The target is the KH domain-containing protein from Bdellovibrio.

Target sequence, possibly a single domain of the protein: MSEQEKLDARETGKKILHSILHEMLDHAEKVCVEYSVGDRTTVYKVNCHPQSLGQLIGSKGKNIGGIRAVISAMMARKGIRAIIEIPYVAHNNTRMEFSE

Starting nanobody, numbered sequentially rather than by an antibody scheme: QVQLQESGGGLVQAGGSLRLSCTYSGQTDDIALLGWFRQAPGKERETVATIFTGDGHTQYADAVKGRFTISRDNAKDTVYLEMNSLKPEDTAVYYCASFSVISGRGLRYNWGQGTQVTVSS

A model of the two together, with the target as the first chain:
């Protein structure tokens, strides 16, 4: 697969992931999807309004788990290993300590 | 509420290893994510590693990738942090935390008391 074909596939994955989240989450205007290309993995990074994080993750993590499964399957057809990260949960969650 | 109890901290020499444990109890059915966080003196609390309960997906801070491993034992309601190749900059209080989703949208955080890890050069 050419580098251009891989780039096109990653952009398609970004658009589809954004569209799913835009339809699924409150405060859809705050949805942001970016990605970075690592050695063997494309990492999609998802941000949304803090009040929508529960919707993104879902009870017992079922929503994000389902989204990961679908995106992974799509990208695998193009020979690309893809994962999804939620940076606020992974990098600095002190801004979310007071959610209750 | 979820109650969390950390253990396994201590003093270790650079290059050494430690394993942190965190037992959780209470309203654990709603837990969507478990994680380890750390706070060094004069710094903000930062994420170290997280694990999603639904699919087992893990995320790591860049500073610990390849050295630290998060894992979970559902039978013991315990999450672990295996820390290898420790460096002085890993010195911090390490906290276990749970993240629960309530009614499909509400997010609730619970924190343990912390355990000190000190890495001497």
């Amino acid at each position: 697969m050419s580098e251009q074909e891989k780039l096109d596939a990653r952009e398609t994955g970004k658009k589809i992931l954004h569209s799913i989240l835009h339809e699924m989450l409150d405060h859809a205007e705050k949805v942001c999807v970016e990605y970075s290309v690592g050695d063997r993995t494309t990492v999609y990074k998802v941000n949304c309004h803090p009040q929508s994080l529960g919707q993104l993750i879902g009870s017992k993590g079922k929503n994000i788990g389902g989204i990961r499964a679908v995106i992974s399957a799509m990208m695998a057809r193009k020979g690309i290993r893809a994962i999804i990260e939620i940076p606020y949960v992974a990098h600095n969650n002190t801004r979310m300590e007071f959610s209750e | 509420q979820v109650q969390l109890q950390e253990s396994g901290g201590g003093l270790v020499q650079a290059g050494g290893s430690l394993r942190l444990s965190c037992t959780y109890s209470g309203q654990t059915d709603d837990i969507a994510l478990l994680g380890w966080f750390r706070q060094a003196p004069g710094k903000e609390r930062e994420t170290v590693a997280t694990i999603f309960t639904g699919d087992g997906h893990t995320q790591y801070a860049d500073a610990v990738k390849g050295r630290f491993t998060i894992s979970r034992d559902n039978a013991k309601d315990t999450v672990y942090l295996e820390m290898n190749s420790l460096k002085p900059e890993d010195t911090a209080v390490y906290y276990c935390a749970s993240f629960s989703v309530i009614s499909g949208r509400g997010l609730r955080y619970n924190w343990g008391q912390g355990t000190q890890v000190t890495v001497s050069s």

Every structure and outcome here comes from computed models of the complex, not from measurement.

The first design combines p.Ile31Glu in CDR1 with p.Arg108Val in CDR3 and ranks far lower than the starting nanobody, which remains the incumbent. Ile31 grazes target Lys60, and Arg108 rests against target Glu100. Valine gives up a positive charge beside that acid, but the mutant has no reliable pose in which to check the consequences.

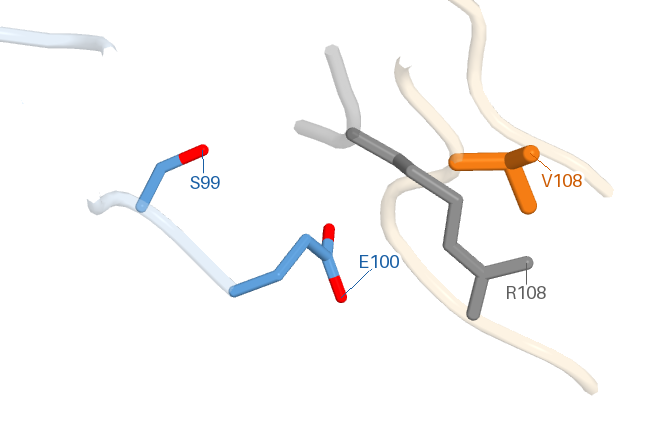
p.Arg108Val laid onto the earlier pose near target Ser99 and Glu100, with the old side chain gray, the new one orange and target residues blue. These views use one predicted model apiece and draw its polar contacts as dashes; only those that persist from model to model count as bonds in the text.

Pairing p.Asp29Glu with p.Ala32Trp in CDR1 brings a large predicted loss. Ala32 sits against target Lys60, which Asp29 only brushes. Tryptophan may be too big for the alanine's place, though the model again fails to settle on a pose.

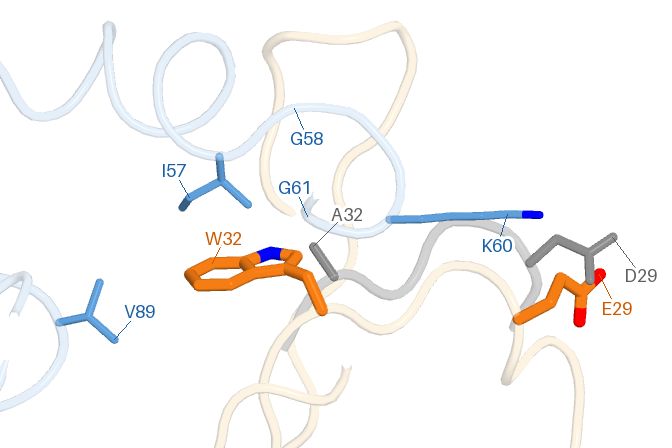
p.Ala32Trp and p.Asp29Glu near target Lys60 and Gly61.

A design with p.Asp29Lys, p.Ile31His, p.Gly54Ser and p.Gly104Ser is expected to be a much weaker binder. Both CDR1 positions stay at the fringe of target Lys60. The new serines hydrogen-bond to the backbone of target Gly61 and Gln55, while framework Thr47 loses its bond to target Val89. These contacts hardly explain so large a drop.

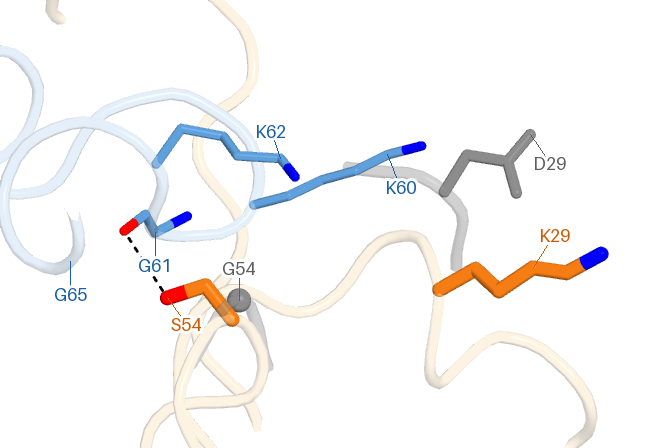
p.Gly54Ser and p.Asp29Lys near target Lys60 and Gly61.

Together, p.Asp29Ser, p.Arg105Lys and p.Tyr109Trp rank lower. In CDR3, Lys105 keeps the arginine's salt bridge to target Asp26 and adds contact with target Gln55, while Trp109 lies on target Met96 as tyrosine does. Ser29 remains peripheral, and no clear cause emerges.

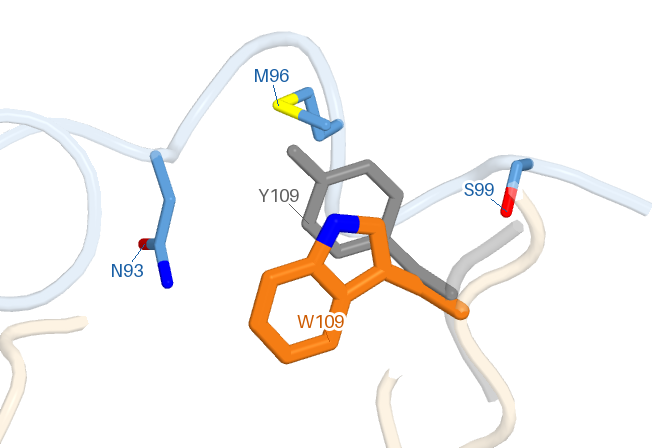
p.Tyr109Trp near target Asn93 and Met96.

The combination of p.Thr50Tyr, p.Gly54Ser and p.Phe99Trp ranks about level, so the incumbent stays. Tyr50 and Trp99 both settle against target Val89, the latter leaving target Asn93, and Ser54 bonds to the backbone of target Gly61. The pose shifts, costing the binder's Thr47 and Gln59 hydrogen bonds, so gains and losses may cancel.

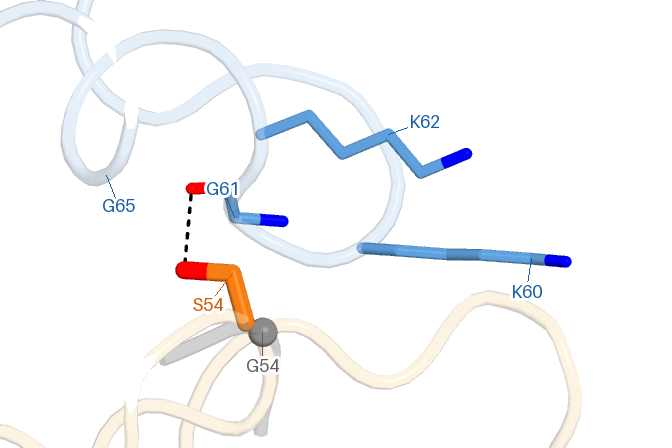
p.Gly54Ser near target Lys60 and Gly61.

With p.Asp29Leu, p.Phe52Leu and p.Gly104Lys comes a predicted loss. In CDR2, Phe52 covers target Ile57, Ile64 and Arg68, whereas the smaller leucine lies against target Gly61. Positions 29 and 104 gain backbone hydrogen bonds, but the pose moves, binder Asp55 loses its salt bridge to target Arg68, and binder Asp62 approaches the like-charged target Glu85. The ring may help seat CDR2.

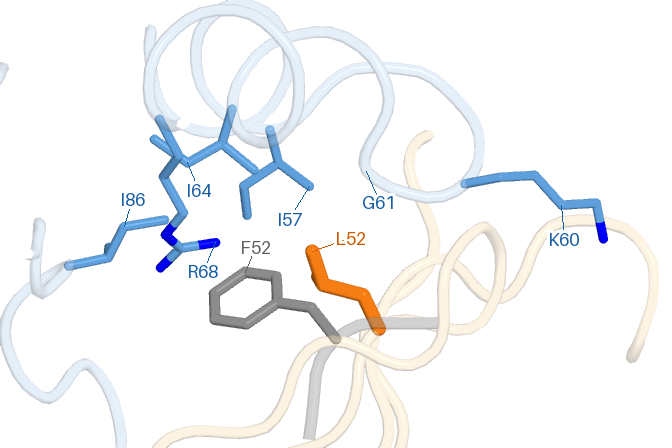
p.Phe52Leu near target Ile57, Gly61, Ile64 and Arg68.

A design carrying p.Thr53Ile, p.Val101Tyr, p.Leu107Ser and p.Tyr109Trp ranks higher and becomes the incumbent. Tyr101 lies over target Gly54, Gln55 and Gly58, where the glycines leave room for a flat ring. Ser107 gives up leucine's packing on target Leu53, which binder Phe99 now reaches in a shifted pose. Trp109 extends from target Met96 to Val89 and Ala90, while Ile53 stays marginal. Broader aromatic packing plausibly outweighs the lost salt bridge between binder Arg105 and target Asp26.

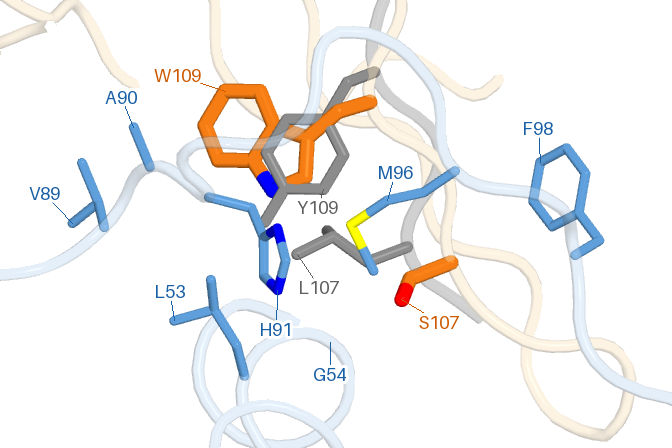
p.Tyr109Trp and p.Leu107Ser near target Leu53, Val89, Ala90 and Met96.

Adding p.Ile53Glu, p.Tyr101Arg and p.Ser107Val gives a large predicted loss. Glu53 meets target Lys60 and Arg101 bonds to the backbone of target Gly54, but the tyrosine's packing on target Gln55 and Gly58 disappears. Val107 makes only glancing contact. A flexible, charged chain may be a poor substitute for the ring.

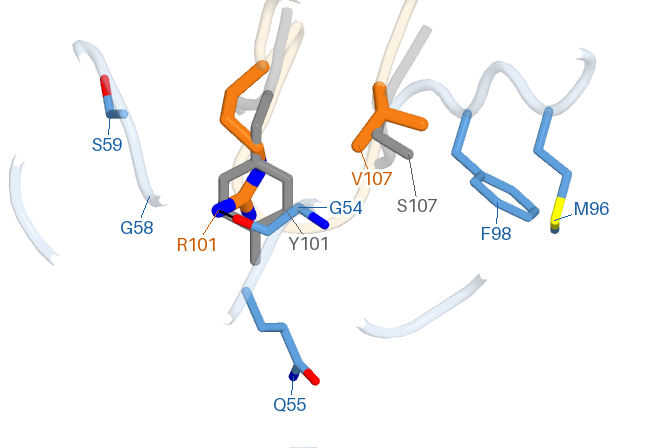
p.Tyr101Arg and p.Ser107Val near target Gly54, Gln55 and Gly58.

The CDR3 pair p.Phe99Gln and p.Ser100Arg ranks far lower. Phe99 covers target Leu53, Gly54 and Ile57, while Ser100 has no stable contact. Polar glutamine would suit that hydrophobic patch poorly, but without a dependable pose this remains conjecture.

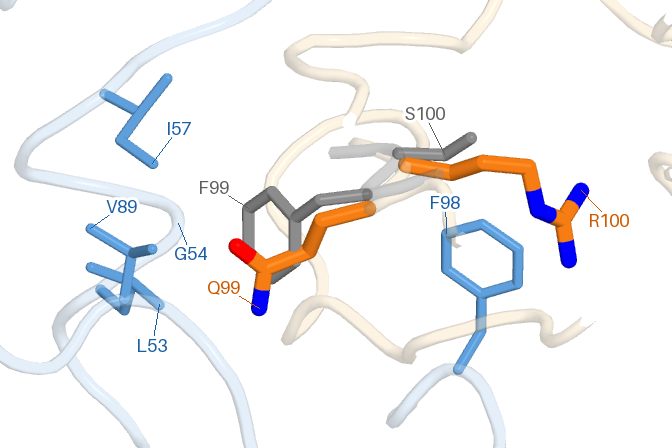
p.Phe99Gln and p.Ser100Arg laid onto the earlier pose near target Leu53, Gly54 and Ile57.

With p.Gly54Arg and p.Ile102Gln, the nanobody is expected to be a weaker binder. Arg54 lies against target Lys62, possibly an unfavorable meeting of positive charges, and position 102 stays out of steady contact. Binder His57 gains a hydrogen bond to target Arg68, but its CDR2 neighbors Phe52 and Asp55 lose packing.

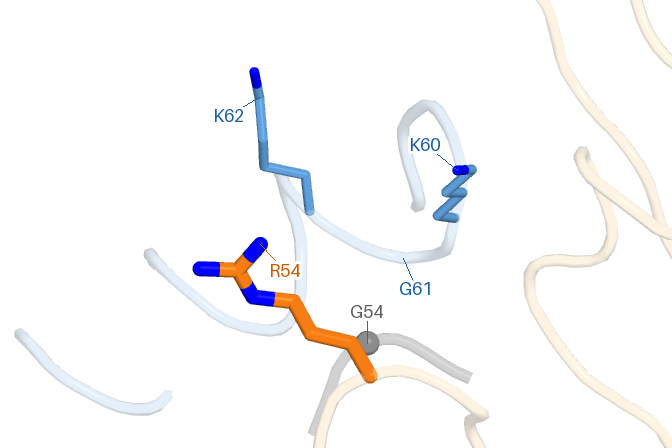
p.Gly54Arg near target Lys60 and Lys62.

The CDR2 mutations p.Thr50Ser and p.His57Phe yield a predicted gain and are carried forward. Ser50, like threonine, only skims target Val89. His57 rests on target Arg68, whereas phenylalanine also spreads across the target strand at Ile83, Ile84 and Glu85. The larger, nonpolar ring is the likelier contributor, although neither mutation is tested alone.

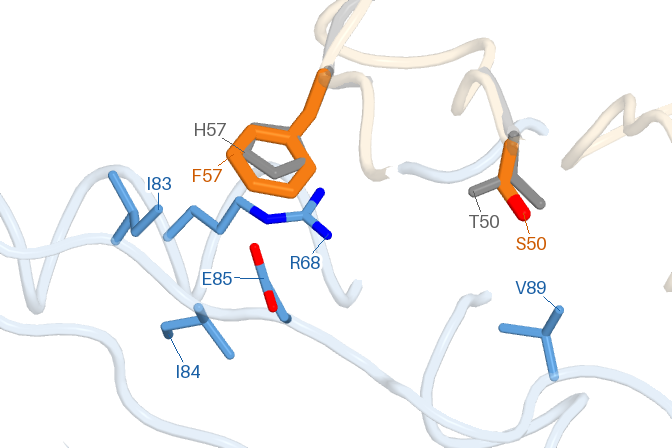
p.His57Phe and p.Thr50Ser near target Arg68, Ile83, Ile84, Glu85 and Val89.

Introducing p.Tyr101Leu and p.Ser107Arg drops the design far below the incumbent in rank. Leu101 keeps target Gly54 and Gly58 but trades Gln55 for Ser59. Arg107 finds little to hold, and binder Trp109 leaves target Met96. Hydrophobicity alone may not replace the tyrosine's flat face.

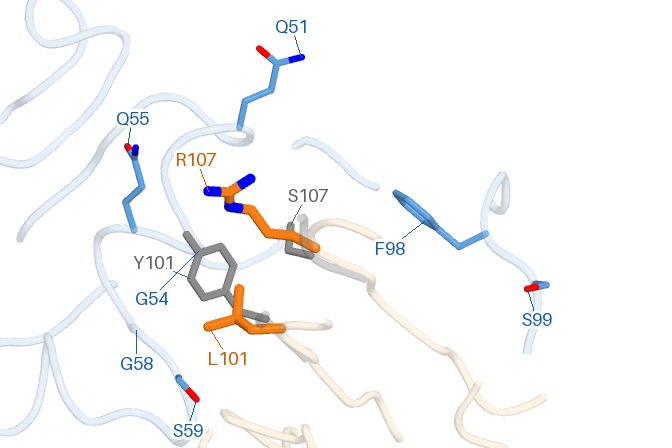
p.Tyr101Leu and p.Ser107Arg near target Gln51, Gly54, Gln55 and Gly58.

For p.Gly54Ala with p.Ser107Pro, the result is a large predicted loss. The incumbent's Gly54 makes a backbone hydrogen bond with target Lys60, which alanine exchanges for packing on target Gly61. Pro107 remains peripheral, while binder Asp55 and Trp109 shed contacts. Both mutations restrict the backbone and could disturb their loops.

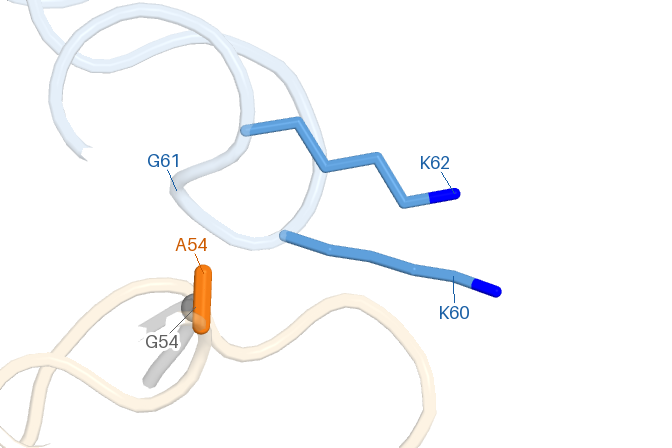
p.Gly54Ala near target Lys60 and Gly61.

A design with p.Ile31Trp and p.Ser107Arg ranks lower. Trp31 still only brushes target Lys60. This time Arg107 reaches target Gln51 and bonds through its backbone to target Phe98, and binder Lys65 gains a salt bridge to target Glu85. These added contacts leave the loss unexplained.

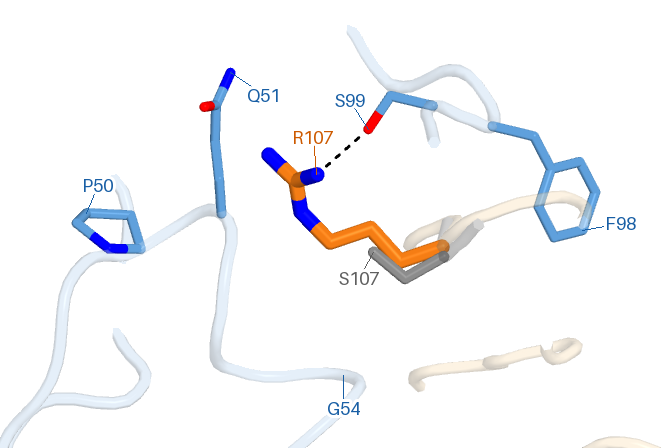
p.Ser107Arg near target Gln51 and Phe98.

Combining p.Gly54Phe, p.Phe99Leu and p.Ser107Trp is expected to give a much weaker binder. Phe54 gains packing but loses the backbone bond to target Lys60, and Leu99 scarcely reaches target Ile57. Trp107 occupies target Gly54 and Gly58 as binder Tyr101 loses them, suggesting that the rings compete for one surface.

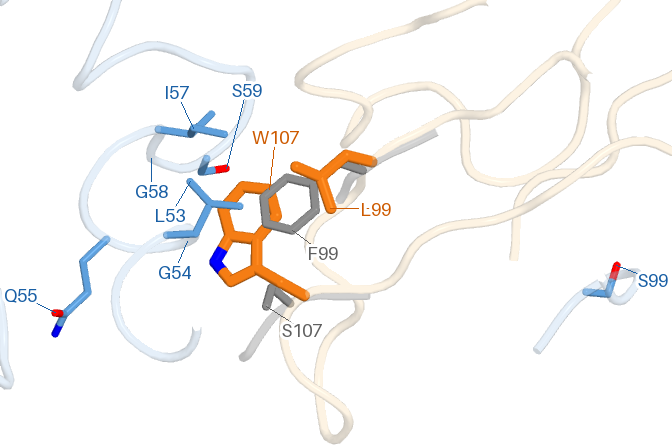
p.Ser107Trp and p.Phe99Leu near target Gly54, Ile57 and Gly58.

The CDR3 set p.Phe99Tyr, p.Tyr101Gly, p.Ser107Asp and p.Arg108Ile produces a predicted loss. Tyr99 preserves the phenylalanine's packing and adds a bond to the backbone of target Gly54. Gly101, however, leaves the neighboring surface nearly bare, Asp107 and Ile108 contribute little contact, and the pose shifts. The missing ring at 101 is a plausible cause.

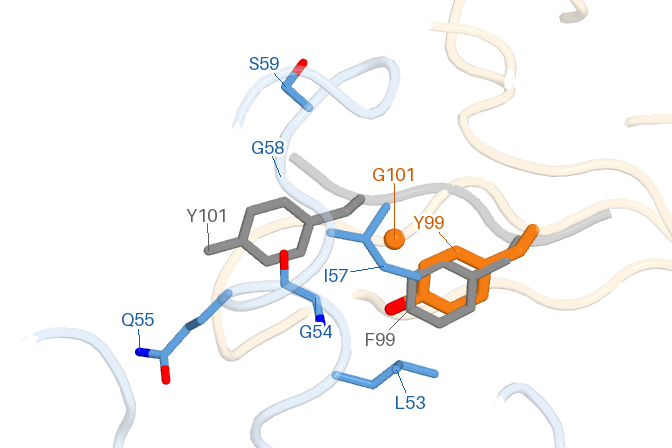
p.Phe99Tyr and p.Tyr101Gly near target Leu53, Gly54, Ile57 and Gly58.

With p.Asp30Gln, p.Ile53Phe and p.Arg108Lys, the design is expected to be a stronger binder and takes over as incumbent. Gln30 hydrogen-bonds to target Ser59, where aspartate has no lasting contact, and Phe53 remains marginal. Arg108 only grazes target Glu97, but lysine forms a salt bridge with it and lies along target Met96 and Phe98. Either new polar contact could help, even as binder Trp109 leaves target Met96.

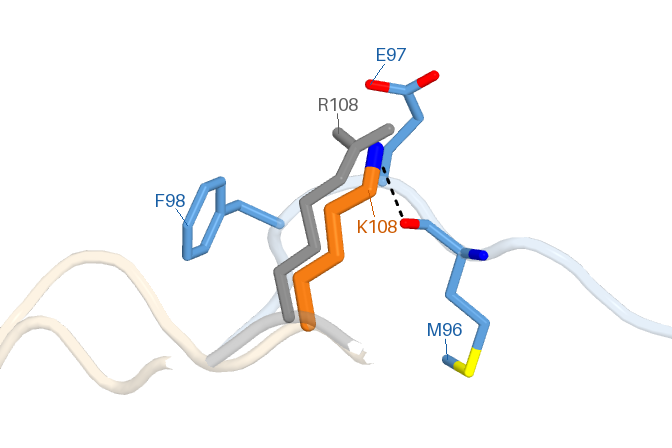
p.Arg108Lys near target Met96, Glu97 and Phe98.

Reverting through p.Lys108Arg and p.Trp109Tyr ranks lower. Arg108 keeps target Phe98 but loses the salt bridge, so charge alone seems insufficient. Tyr109 returns to target Met96, abandoning the tryptophan's place on target Tyr88, Ala90 and His91. Binder Leu33, Phe37 and Thr47 also lose target Tyr88, suggesting that the tryptophan helps organize this cluster.

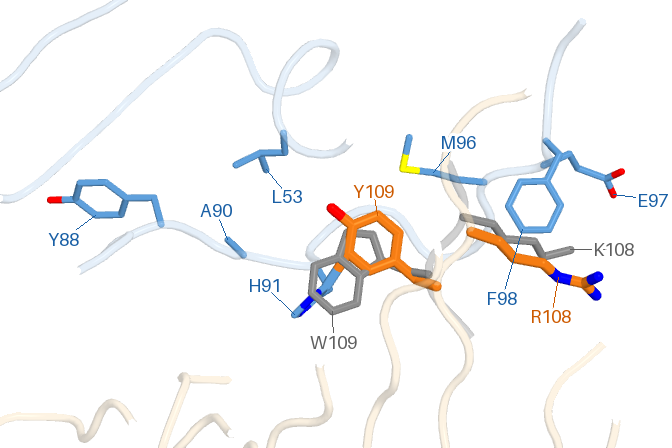
p.Trp109Tyr and p.Lys108Arg near target Tyr88, Ala90, Met96 and Glu97.

Making p.Gly54Gln and p.Phe57Tyr brings a large predicted loss. Gln54 retains the backbone bond to target Lys60 and adds packing. Tyr57 keeps target Arg68 but loses the strand from Ile83 to Glu85, perhaps because its hydroxyl fits poorly there. The binder also loses Gln30's hydrogen bond and framework packing on target Tyr88.

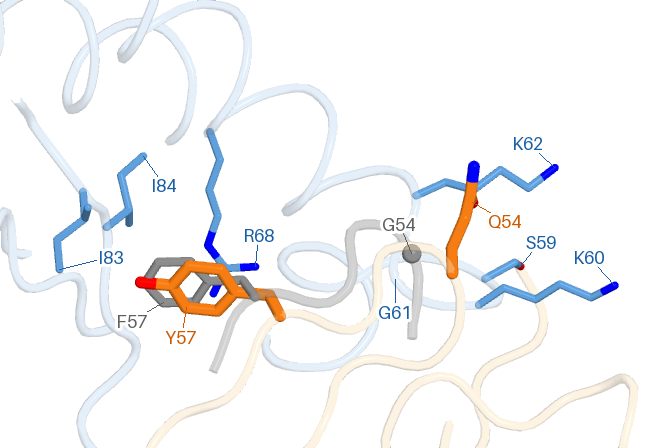
p.Phe57Tyr and p.Gly54Gln near target Lys60, Arg68, Ile83 and Ile84.

The best design overall ranks far higher than the start and has a confidently predicted interface. It carries p.Asp30Gln, p.Thr50Ser, p.Thr53Phe, p.His57Phe, p.Val101Tyr, p.Leu107Ser, p.Arg108Lys and p.Tyr109Trp.

Its sequence: QVQLQESGGGLVQAGGSLRLSCTYSGQTDQIALLGWFRQAPGKERETVASIFFGDGFTQYADAVKGRFTISRDNAKDTVYLEMNSLKPEDTAVYYCASFSYISGRGSKWNWGQGTQVTVSS

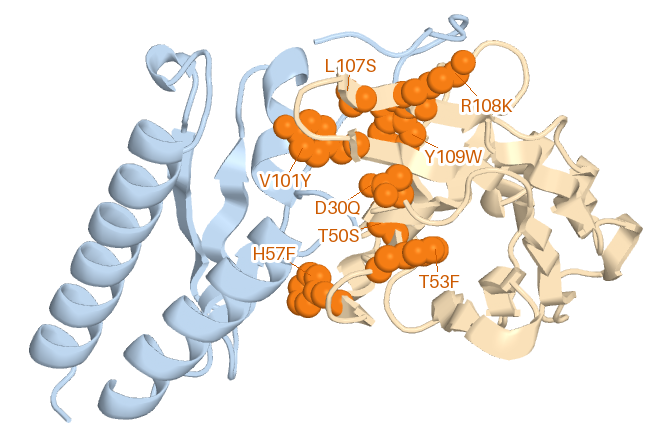
The whole final complex, with the target pale blue, the binder pale orange and side chains that differ from the start as orange spheres.

Because mutations always come in groups, the preferences at individual positions are inferences. The predictions favor aromatic rings on the target's helices and strand: binder Phe52 on Ile57, Ile64 and Arg68, binder Phe57 along Ile83 to Glu85, and binder Phe99 and Tyr101 across the stretch from Leu53 to Ser59. They also favor binder Trp109 against target Tyr88, Ala90 and His91, although it accompanies a loss in the starting background. Binder Leu33, Phe37, Thr47 and Ser50 complete the surroundings of target Tyr88.

For polar contacts, the models favor binder Asp55 and Lys108 opposite target Arg68 and Glu97, with binder Gln30 bonding to target Ser59 and binder Gln59 to the backbone of target Ile86. Binder positions 54 and 107 fare best as glycine and serine, since no design that replaces either residue ranks higher. The predictions argue against adding bulk there, removing the rings at 52, 99 or 101, or putting tyrosine at 57, even when such designs gain contacts elsewhere.